# Editing a nanobody against a fungal glutaredoxin domain

The surface this nanobody covers combines a helical face with nearby strand and loop residues, mixing greasy side chains with polar ones. It belongs to a glutaredoxin domain-containing protein from the leotiomyceta fungi. Every structure and binding effect described here is a computational prediction, not a measurement.

Target sequence: MGSSLSTPKNDPQVEAHIQRLVAENPVIAFTKVTCPYCASTKLILKQKRVQHVCIDVDITSGGSALHHTLKQMTGQRTVPCIFINGQRIGGNSELRALKKSGELDKMLESVPRTADHVG

Starting nanobody: QVQLVESGGGLVQAGGSLKVSCAASGRTISNFLLAWFRQAPGKEREFVSGINDKGSTYYADSVKGRFTISRDNTKNTVSLQMDSLKPEDTAVYYCAAALSIFVTNFDAESFLYWGQGTQVTVSS

Modelled complex:
């Protein structure tokens, strides 16, 4: 009921944009350049050598509105906010736990590798 | 880029059965809320049936007991088995998808991806 209903602060276009970003990028993290936990997340994803997108909401045009809307849609106030295959993983600590357990590699099996794209 | 393509529409006599299917490409749909909507001439698009990422199914009152939705995540498809068809079921049937993490209702405006539709015509 909650986050998908229009409110004065939730622009439907921003909500659709976030949904599109998550749906079309098998690995995506919403991050800030000023956040040490985001740096850790970026390193983990780079070391897995999978295609991924990191959107730095503190420097991206429209990033403040995007982050505000993301918080409303997810209930997560903090960065990084990480999605894999359309599921919210949470933040850096959750990503690290998945890596440690081996579950991260299983989740990433279907994700294209970075070595396959020279674009 | 998720693309949805419906198939299986056609002409069927009242009381008959028809199965429409929707194939997705571009991404696996295992984490998607999937739905069928329909639109008859001169009417607004309406919800028919949905199935969430956990397999829970939902039906409009007008089709409950007659239609069965199913999904096959390995084939990246969602299907709608339509039994005991009536002339009022005549419509273009649309497959739609939204991320289940973000969308929990069947308001058409909340669905991100839509197919082109397939015509189902039920003759008396």
């Amino acid at each position: 009921m909650g986050s998908s209903l229009s409110t004065p602060k939730n622009d439907p276009q921003v909500e659709a944009h976030i949904q599109r970003l998550v749906a079309e990028n098998p690995v995506i993290a919403f991050t800030k350049v000023t956040c040490p936990y985001c740096a850790s997340t970026k390193l983990i994803l780079k070391q897995k050598r999978v295609q991924h997108v990191c959107i730095d909401v503190d420097i991206t045009s429209g990033g403040s509105a995007l982050h505000h809307t993301l918080k409303q849609m997810t209930g997560q106030r903090t960065v990084p906010c990480i999605f894999i295959n359309g599921q919210r993983i949470g933040g850096n600590s959750e990503l690290r736990a998945l890596k440690k357990s081996g579950e991260l590699d299983k989740m990433l099996e279907s994700v294209p590798r970075t070595a396959d794209h020279v674009g | 880029q998720v693309q949805l393509v419906e198939s299986g529409g056609g002409l069927v006599q009242a009381g008959g059965s028809l199965k429409v299917s929707c194939a997705a490409s571009g991404r696996t749909i295992s984490n998607f809320l999937l739905a069928w909507f329909r639109q008859a001439p001169g009417k607004e698009r309406e919800f028919v049936s949905g199935i969430n990422d956990k397999g829970s199914t939902y039906y409009a009152d007008s089709v409950k007991g007659r239609f069965t939705i199913s999904r096959d995540n390995t084939k990246n498809t969602v299907s709608l088995q339509m039994d005991s068809l009536k002339p009022e079921d005549t419509a273009v049937y649309y497959c739609a998808a939204a991320l289940s993490i973000f969308v929990t209702n069947f308001d058409a405006e909340s669905f991100l991806y839509w197919g082109q539709g397939t015509q189902v015509t039920v003759s008396s």

Numbering runs sequentially along each chain, without an antibody scheme. At the start, the binder's CDR3 loop lies across target Gln19, Val22 and Ala23 and reaches Met73 and Phe83, while CDR1 meets the target around Glu24, Asn85 and Gln87. Every edit is to the binder, and each variant is made from the best design so far, called the parent.

## Phe32 to Leu and Leu112 to Asp

Phe32 in CDR1 rests on target Ala23, and Leu112 in CDR3 on target Gln19 and Arg20. Can you tell whether these edits improve predicted affinity?

No, it drops sharply, and no reliable pose emerges. Aspartate might seem a partner for Arg20, but lost nonpolar contact at either position could outweigh that attraction.

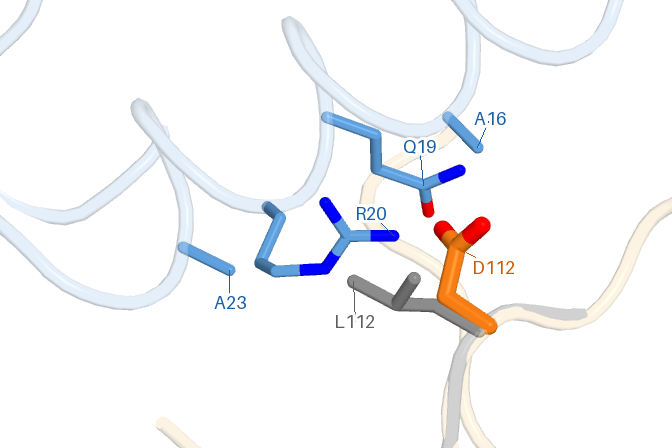
Leu112 to Asp, overlaid on the parent's pose near target Gln19 and Arg20, with the old side chain gray, the new one orange and target residues blue. These views use one predicted model apiece and draw its polar contacts as dashes; some don't hold up in repeat predictions, and the text doesn't count them.

## Asn105 to Asp, Ser110 to Gly and Tyr113 to Arg

In CDR3, Asn105 has no lasting target contact and Ser110 grazes target Gln19. Tyr113 lies against target Ala23 and Glu24, hydrogen bonding to the latter. Which is predicted to bind more tightly, variant or parent?

The parent is. The variant's placement is uncertain, so losing the ring and loosening the loop with glycine are only possible explanations.

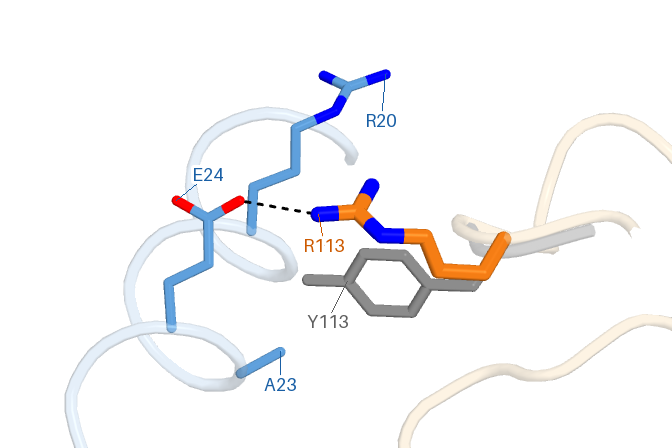
Tyr113 to Arg, with target Arg20, Ala23 and Glu24.

## Leu99 to Phe and Val103 to Met

Leu99 in CDR3 covers target Gln19, Val22 and Ala23, and its backbone hydrogen bonds to Gln19, which Val103 only brushes. Does enlarging both weaken the modelled interaction?

Yes, greatly, leaving no dependable pose. The extra bulk may fit poorly against the helix, though neither edit can be singled out.

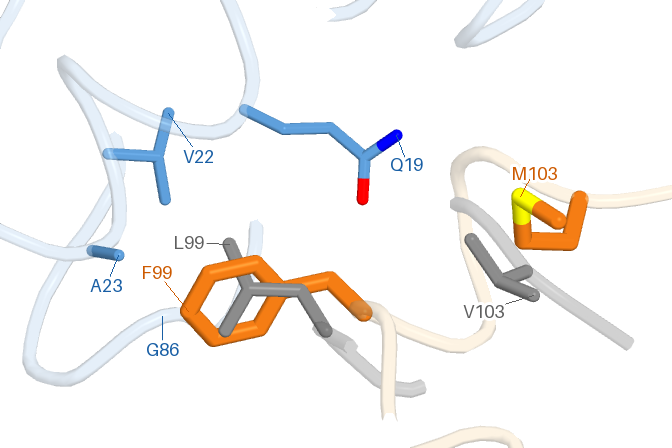
Leu99 to Phe and Val103 to Met, with target Gln19, Val22 and Ala23.

## Phe102 to Leu

Phe102 fills a largely hydrophobic patch formed by target Ile18, Gln19, Val22, Met73 and Phe83. Would you expect leucine to improve predicted affinity?

No, it falls. Leucine keeps the other contacts but misses Ile18, and the binder's Ile101 loses target Phe83. Despite new contacts elsewhere, the smaller residue seems to underfill the patch in this loop.

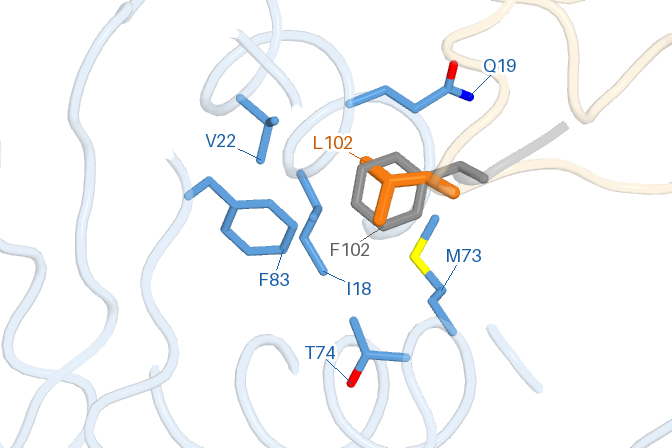
Phe102 to Leu, with target Ile18, Val22, Met73 and Phe83.

## Tyr113 to Thr

This edit alone removes the tyrosine that meets target Ala23 and Glu24. Which design has the tighter computed binding?

The parent, by a wide margin. The variant finds no convincing pose, probably because threonine is too short to replace the ring's packing and hydrogen bond.

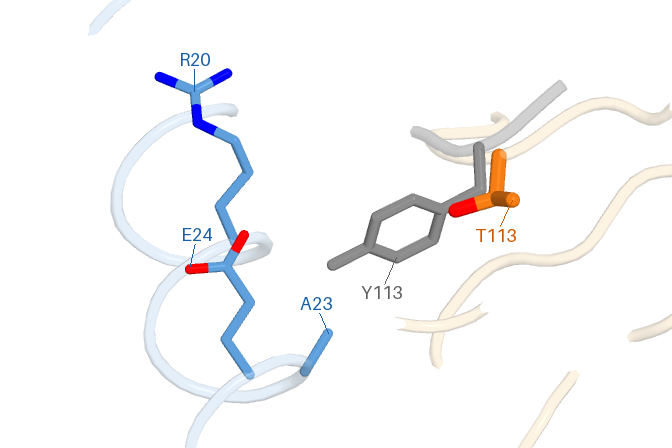
Tyr113 to Thr, with target Arg20, Ala23 and Glu24.

## Ile101 to Val

Ile101 in CDR3 leans on target Phe83, Gln87 and Arg88. Does trimming one carbon weaken the predicted interaction?

No, it tightens, and this variant becomes the parent. Valine keeps only the Phe83 contact, while binder Phe32 and Tyr113 lose some packing. The contacts do not explain the gain.

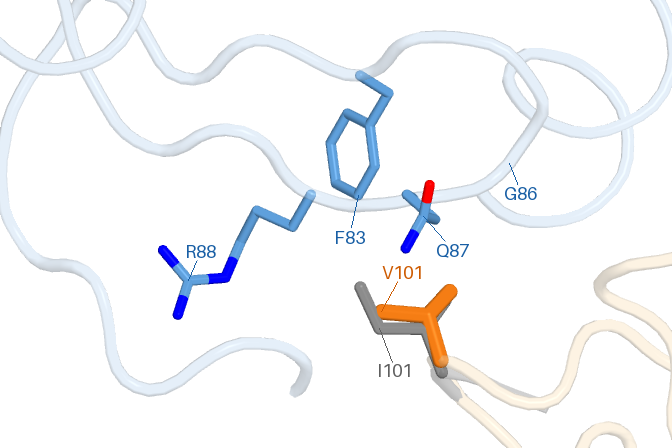
Ile101 to Val, with target Phe83, Gln87 and Arg88.

## Leu99 to Val, Phe102 to Ser and Tyr113 to Arg

Leu99 sits on the target helix, Phe102 occupies the hydrophobic patch, and Tyr113 touches target Ala23 and Glu24. Can you say whether these edits raise modelled affinity?

No, it falls steeply, with no trustworthy pose. A small polar serine seems ill suited to the patch, but any of the three could contribute.

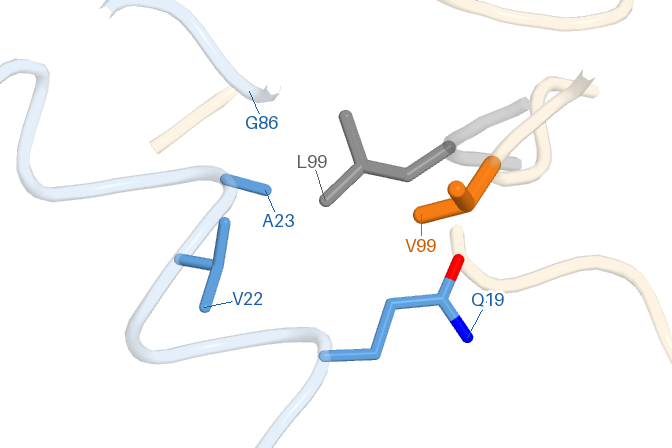
Leu99 to Val, overlaid on the parent's pose near target Gln19, Val22 and Ala23.

## Asn31 to Arg, Ser110 to Asn and Tyr113 to Arg

Asn31 in CDR1 hydrogen bonds to the backbone of target Asn85 and rests on Gln87. Ser110 skims target Gln19, and Tyr113 bonds to target Glu24. Is variant or parent expected to bind more tightly?

The parent is. Arg31 trades the Asn85 bond for one to Gln87, and the Asn110 backbone bonds to Gln19. Arg113 forms a salt bridge with Glu24 but also approaches target Arg20, whose like charge may offset the benefit.

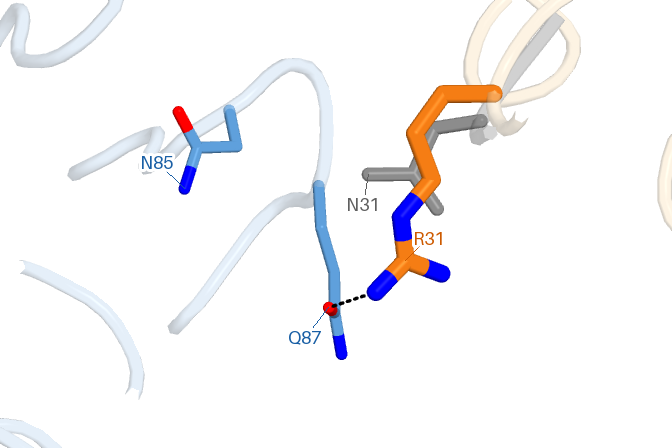
Asn31 to Arg, with target Asn85 and Gln87.

## Val101 to Asp

Val101 touches target Phe83. Does a negative charge here weaken the computed interaction?

Yes, it does. Aspartate leaves Phe83 and hardly reaches target Gln87 and Arg88, while binder Tyr113 loses its bond to target Glu24. In this pose, the charge apparently finds no good partner.

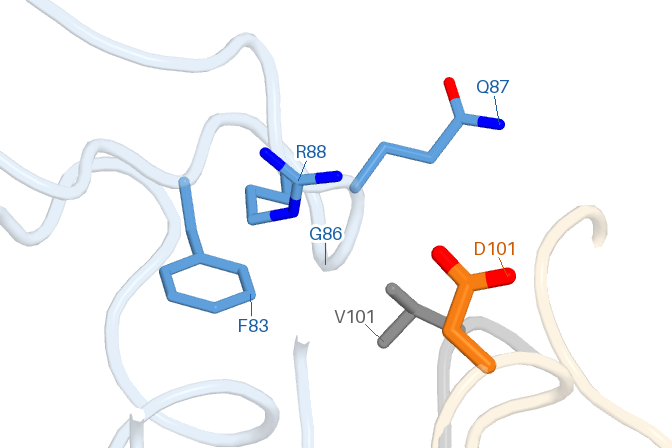
Val101 to Asp, with target Phe83, Gln87 and Arg88.

## Val101 to Ile and Phe102 to Val

Both binder residues contact target Phe83, with Phe102 spanning the rest of the patch. Do you think this pair improves predicted affinity?

No, it drops heavily, and the pose becomes unreliable. Isoleucine supported a pose in the starting design, so suspicion falls mainly on Val102, which is probably too short.

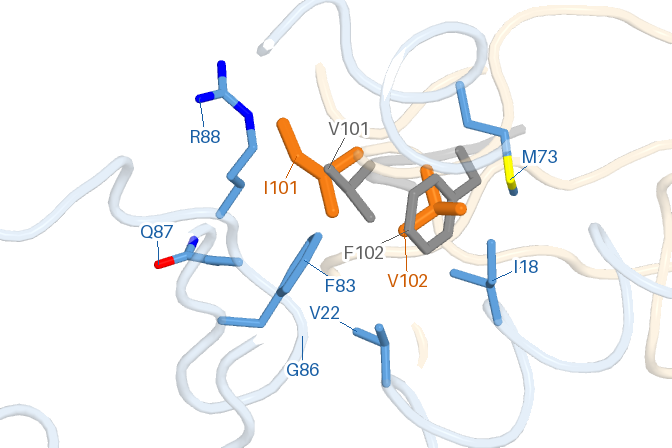
Phe102 to Val and Val101 to Ile, with target Ile18, Val22, Met73 and Phe83.

## Asn31 to Leu, Leu99 to Ala and Phe102 to Trp

Asn31 bonds to the backbone of target Asn85, Leu99 covers target Val22 and Ala23, and Phe102 sits in the patch. Which binds better in the model, variant or parent?

The parent, by far. With no credible pose, a lost hydrogen bond, a gap at 99 and crowding at 102 all remain plausible causes.

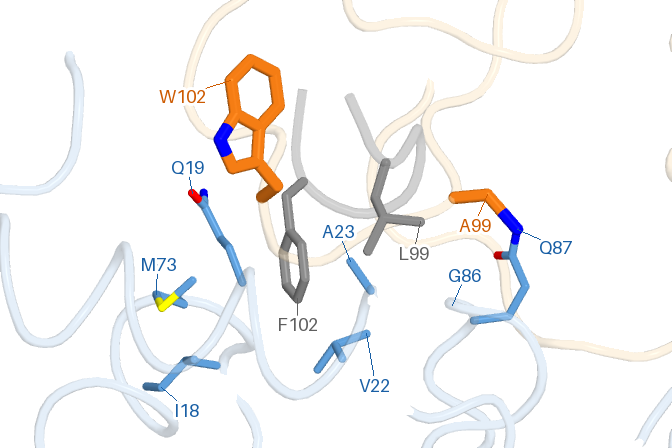
Phe102 to Trp and Leu99 to Ala, with target Ile18, Val22, Ala23 and Met73.

## Val101 to Asp, Phe102 to Leu and Phe106 to Met

Val101 and Phe102 share target Phe83, while Phe106 in CDR3 has no persistent target contact. Do these edits weaken the predicted interaction?

No, it tightens, and all three carry forward. The pose shifts: Asp101 packs against target Arg88 and hydrogen bonds to its backbone, and Leu102 reaches the whole patch, including target Ile18. Binder Leu99, Thr104 and Glu109 gain target Gly86, Met73 and Pro12 respectively, though a few other contacts go.

Asp101 and Leu102 each lost ground when tried alone, so they probably depend on the shifted pose. Met106 stays off the target but may help reshape the loop.

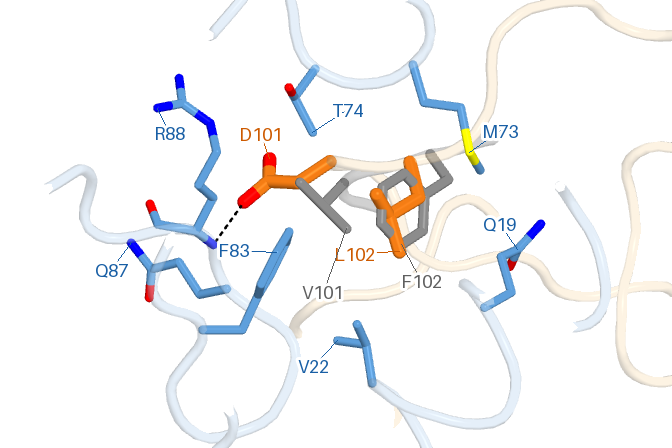
Phe102 to Leu and Val101 to Asp, with target Val22, Met73, Phe83 and Arg88.

## Leu99 to Phe

Leu99 now touches target Val22, Ala23 and Gly86, keeping its backbone bond to Gln19. Can you judge whether a ring improves computed affinity?

No, it declines. Phenylalanine retains those contacts and adds packing on Gln19, but binder Ser110 loses a backbone bond to that residue and binder Leu112 leaves target Arg20. The ring may push its neighbors away.

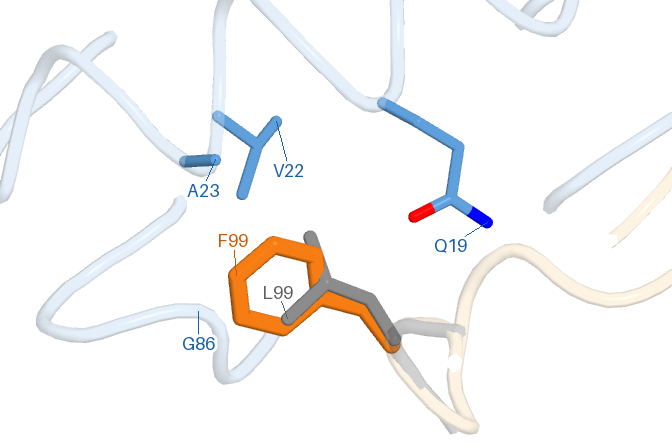
Leu99 to Phe, with target Gln19, Val22, Ala23 and Gly86.

## Thr28 to Ser and Met106 to Leu

Neither Thr28 in CDR1 nor Met106 in CDR3 consistently touches the target. Which is predicted to bind more tightly, variant or parent?

The variant is, and it becomes the parent. The new residues also stay off the target, so contacts cannot explain the gain. Either edit might influence loop shape.

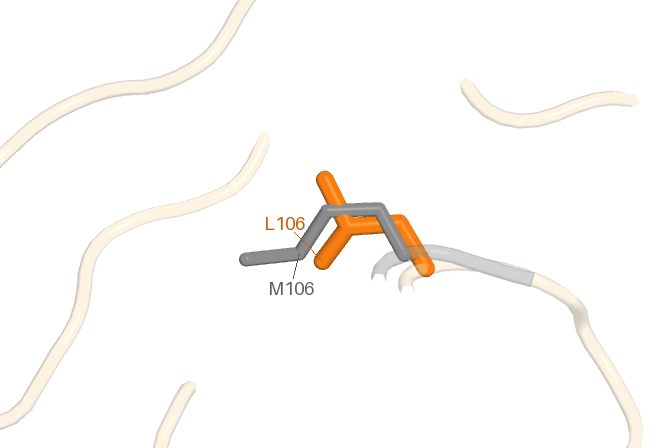
Met106 to Leu, with no target residue close enough to draw.

## Lys54 to Arg

Lys54 in CDR2 makes no stable contact with the target. Does arginine weaken the modelled interaction?

No, it is essentially unaffected, and the parent stays. Arginine preserves the charge and likewise finds no partner, which probably explains the tie.

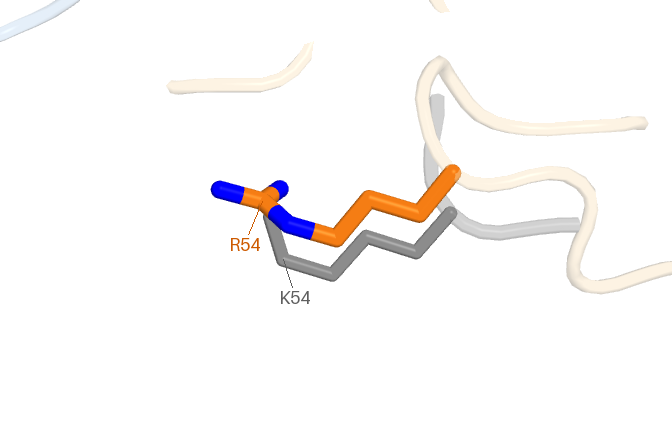
Lys54 to Arg, with no target residue close enough to draw.

## Val103 to Leu and Asn105 to Ser

Neither CDR3 residue has a regular target contact in the parent. Would you say these edits improve predicted affinity?

No, it drops sharply. The replacements make no steady contact either, leaving the loss unexplained, although a disturbed loop conformation is possible.

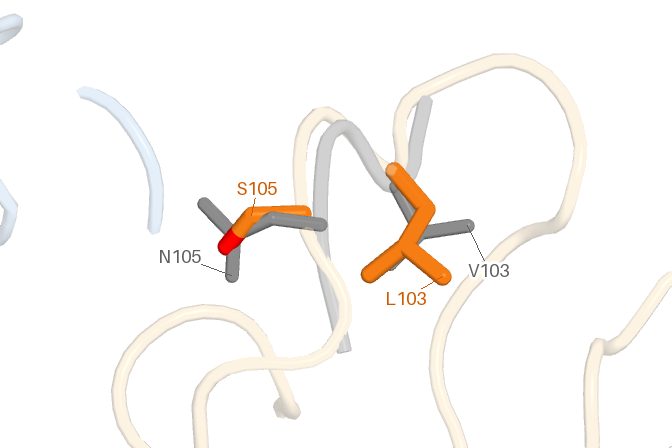
Asn105 to Ser and Val103 to Leu, with no target residue close enough to draw.

## The resulting design

The best design carries Thr28 to Ser, Ile101 to Asp, Phe102 to Leu and Phe106 to Leu. It is predicted to bind far better than the start, with a confidently modelled interface.

Final nanobody: QVQLVESGGGLVQAGGSLKVSCAASGRSISNFLLAWFRQAPGKEREFVSGINDKGSTYYADSVKGRFTISRDNTKNTVSLQMDSLKPEDTAVYYCAAALSDLVTNLDAESFLYWGQGTQVTVSS

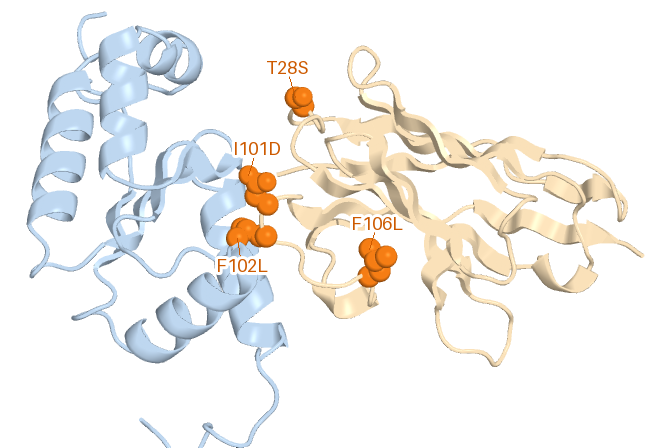
The whole final complex, with the target pale blue, the binder pale orange and side chains that differ from the start as orange spheres.

## What this target wants from a binder

The predictions favor a hydrophobic residue at binder position 102, against target Ile18, Val22, Met73 and Phe83. Phenylalanine suits the original pose, while leucine suits the shifted one, alongside Asp101 bonded to the backbone of target Arg88. Leucines at binder 99 and 112 cover the helix, and the backbones of 99 and 110 hydrogen bond to target Gln19.

Around this core, the favored design uses polar side chains: Arg27 and Asn31 bond to the target backbone, and Thr104 to target Glu15. Tyrosine at binder 113 matters in the original pose, though it has no clear contact in the final one.

The predictions discourage phenylalanine at 99, threonine at 113, and combinations that put serine, valine or tryptophan at 102 or arginine at 113. They also caution against treating CDR3 positions as free just because they miss the target, since edits there accompany both gains and a large loss.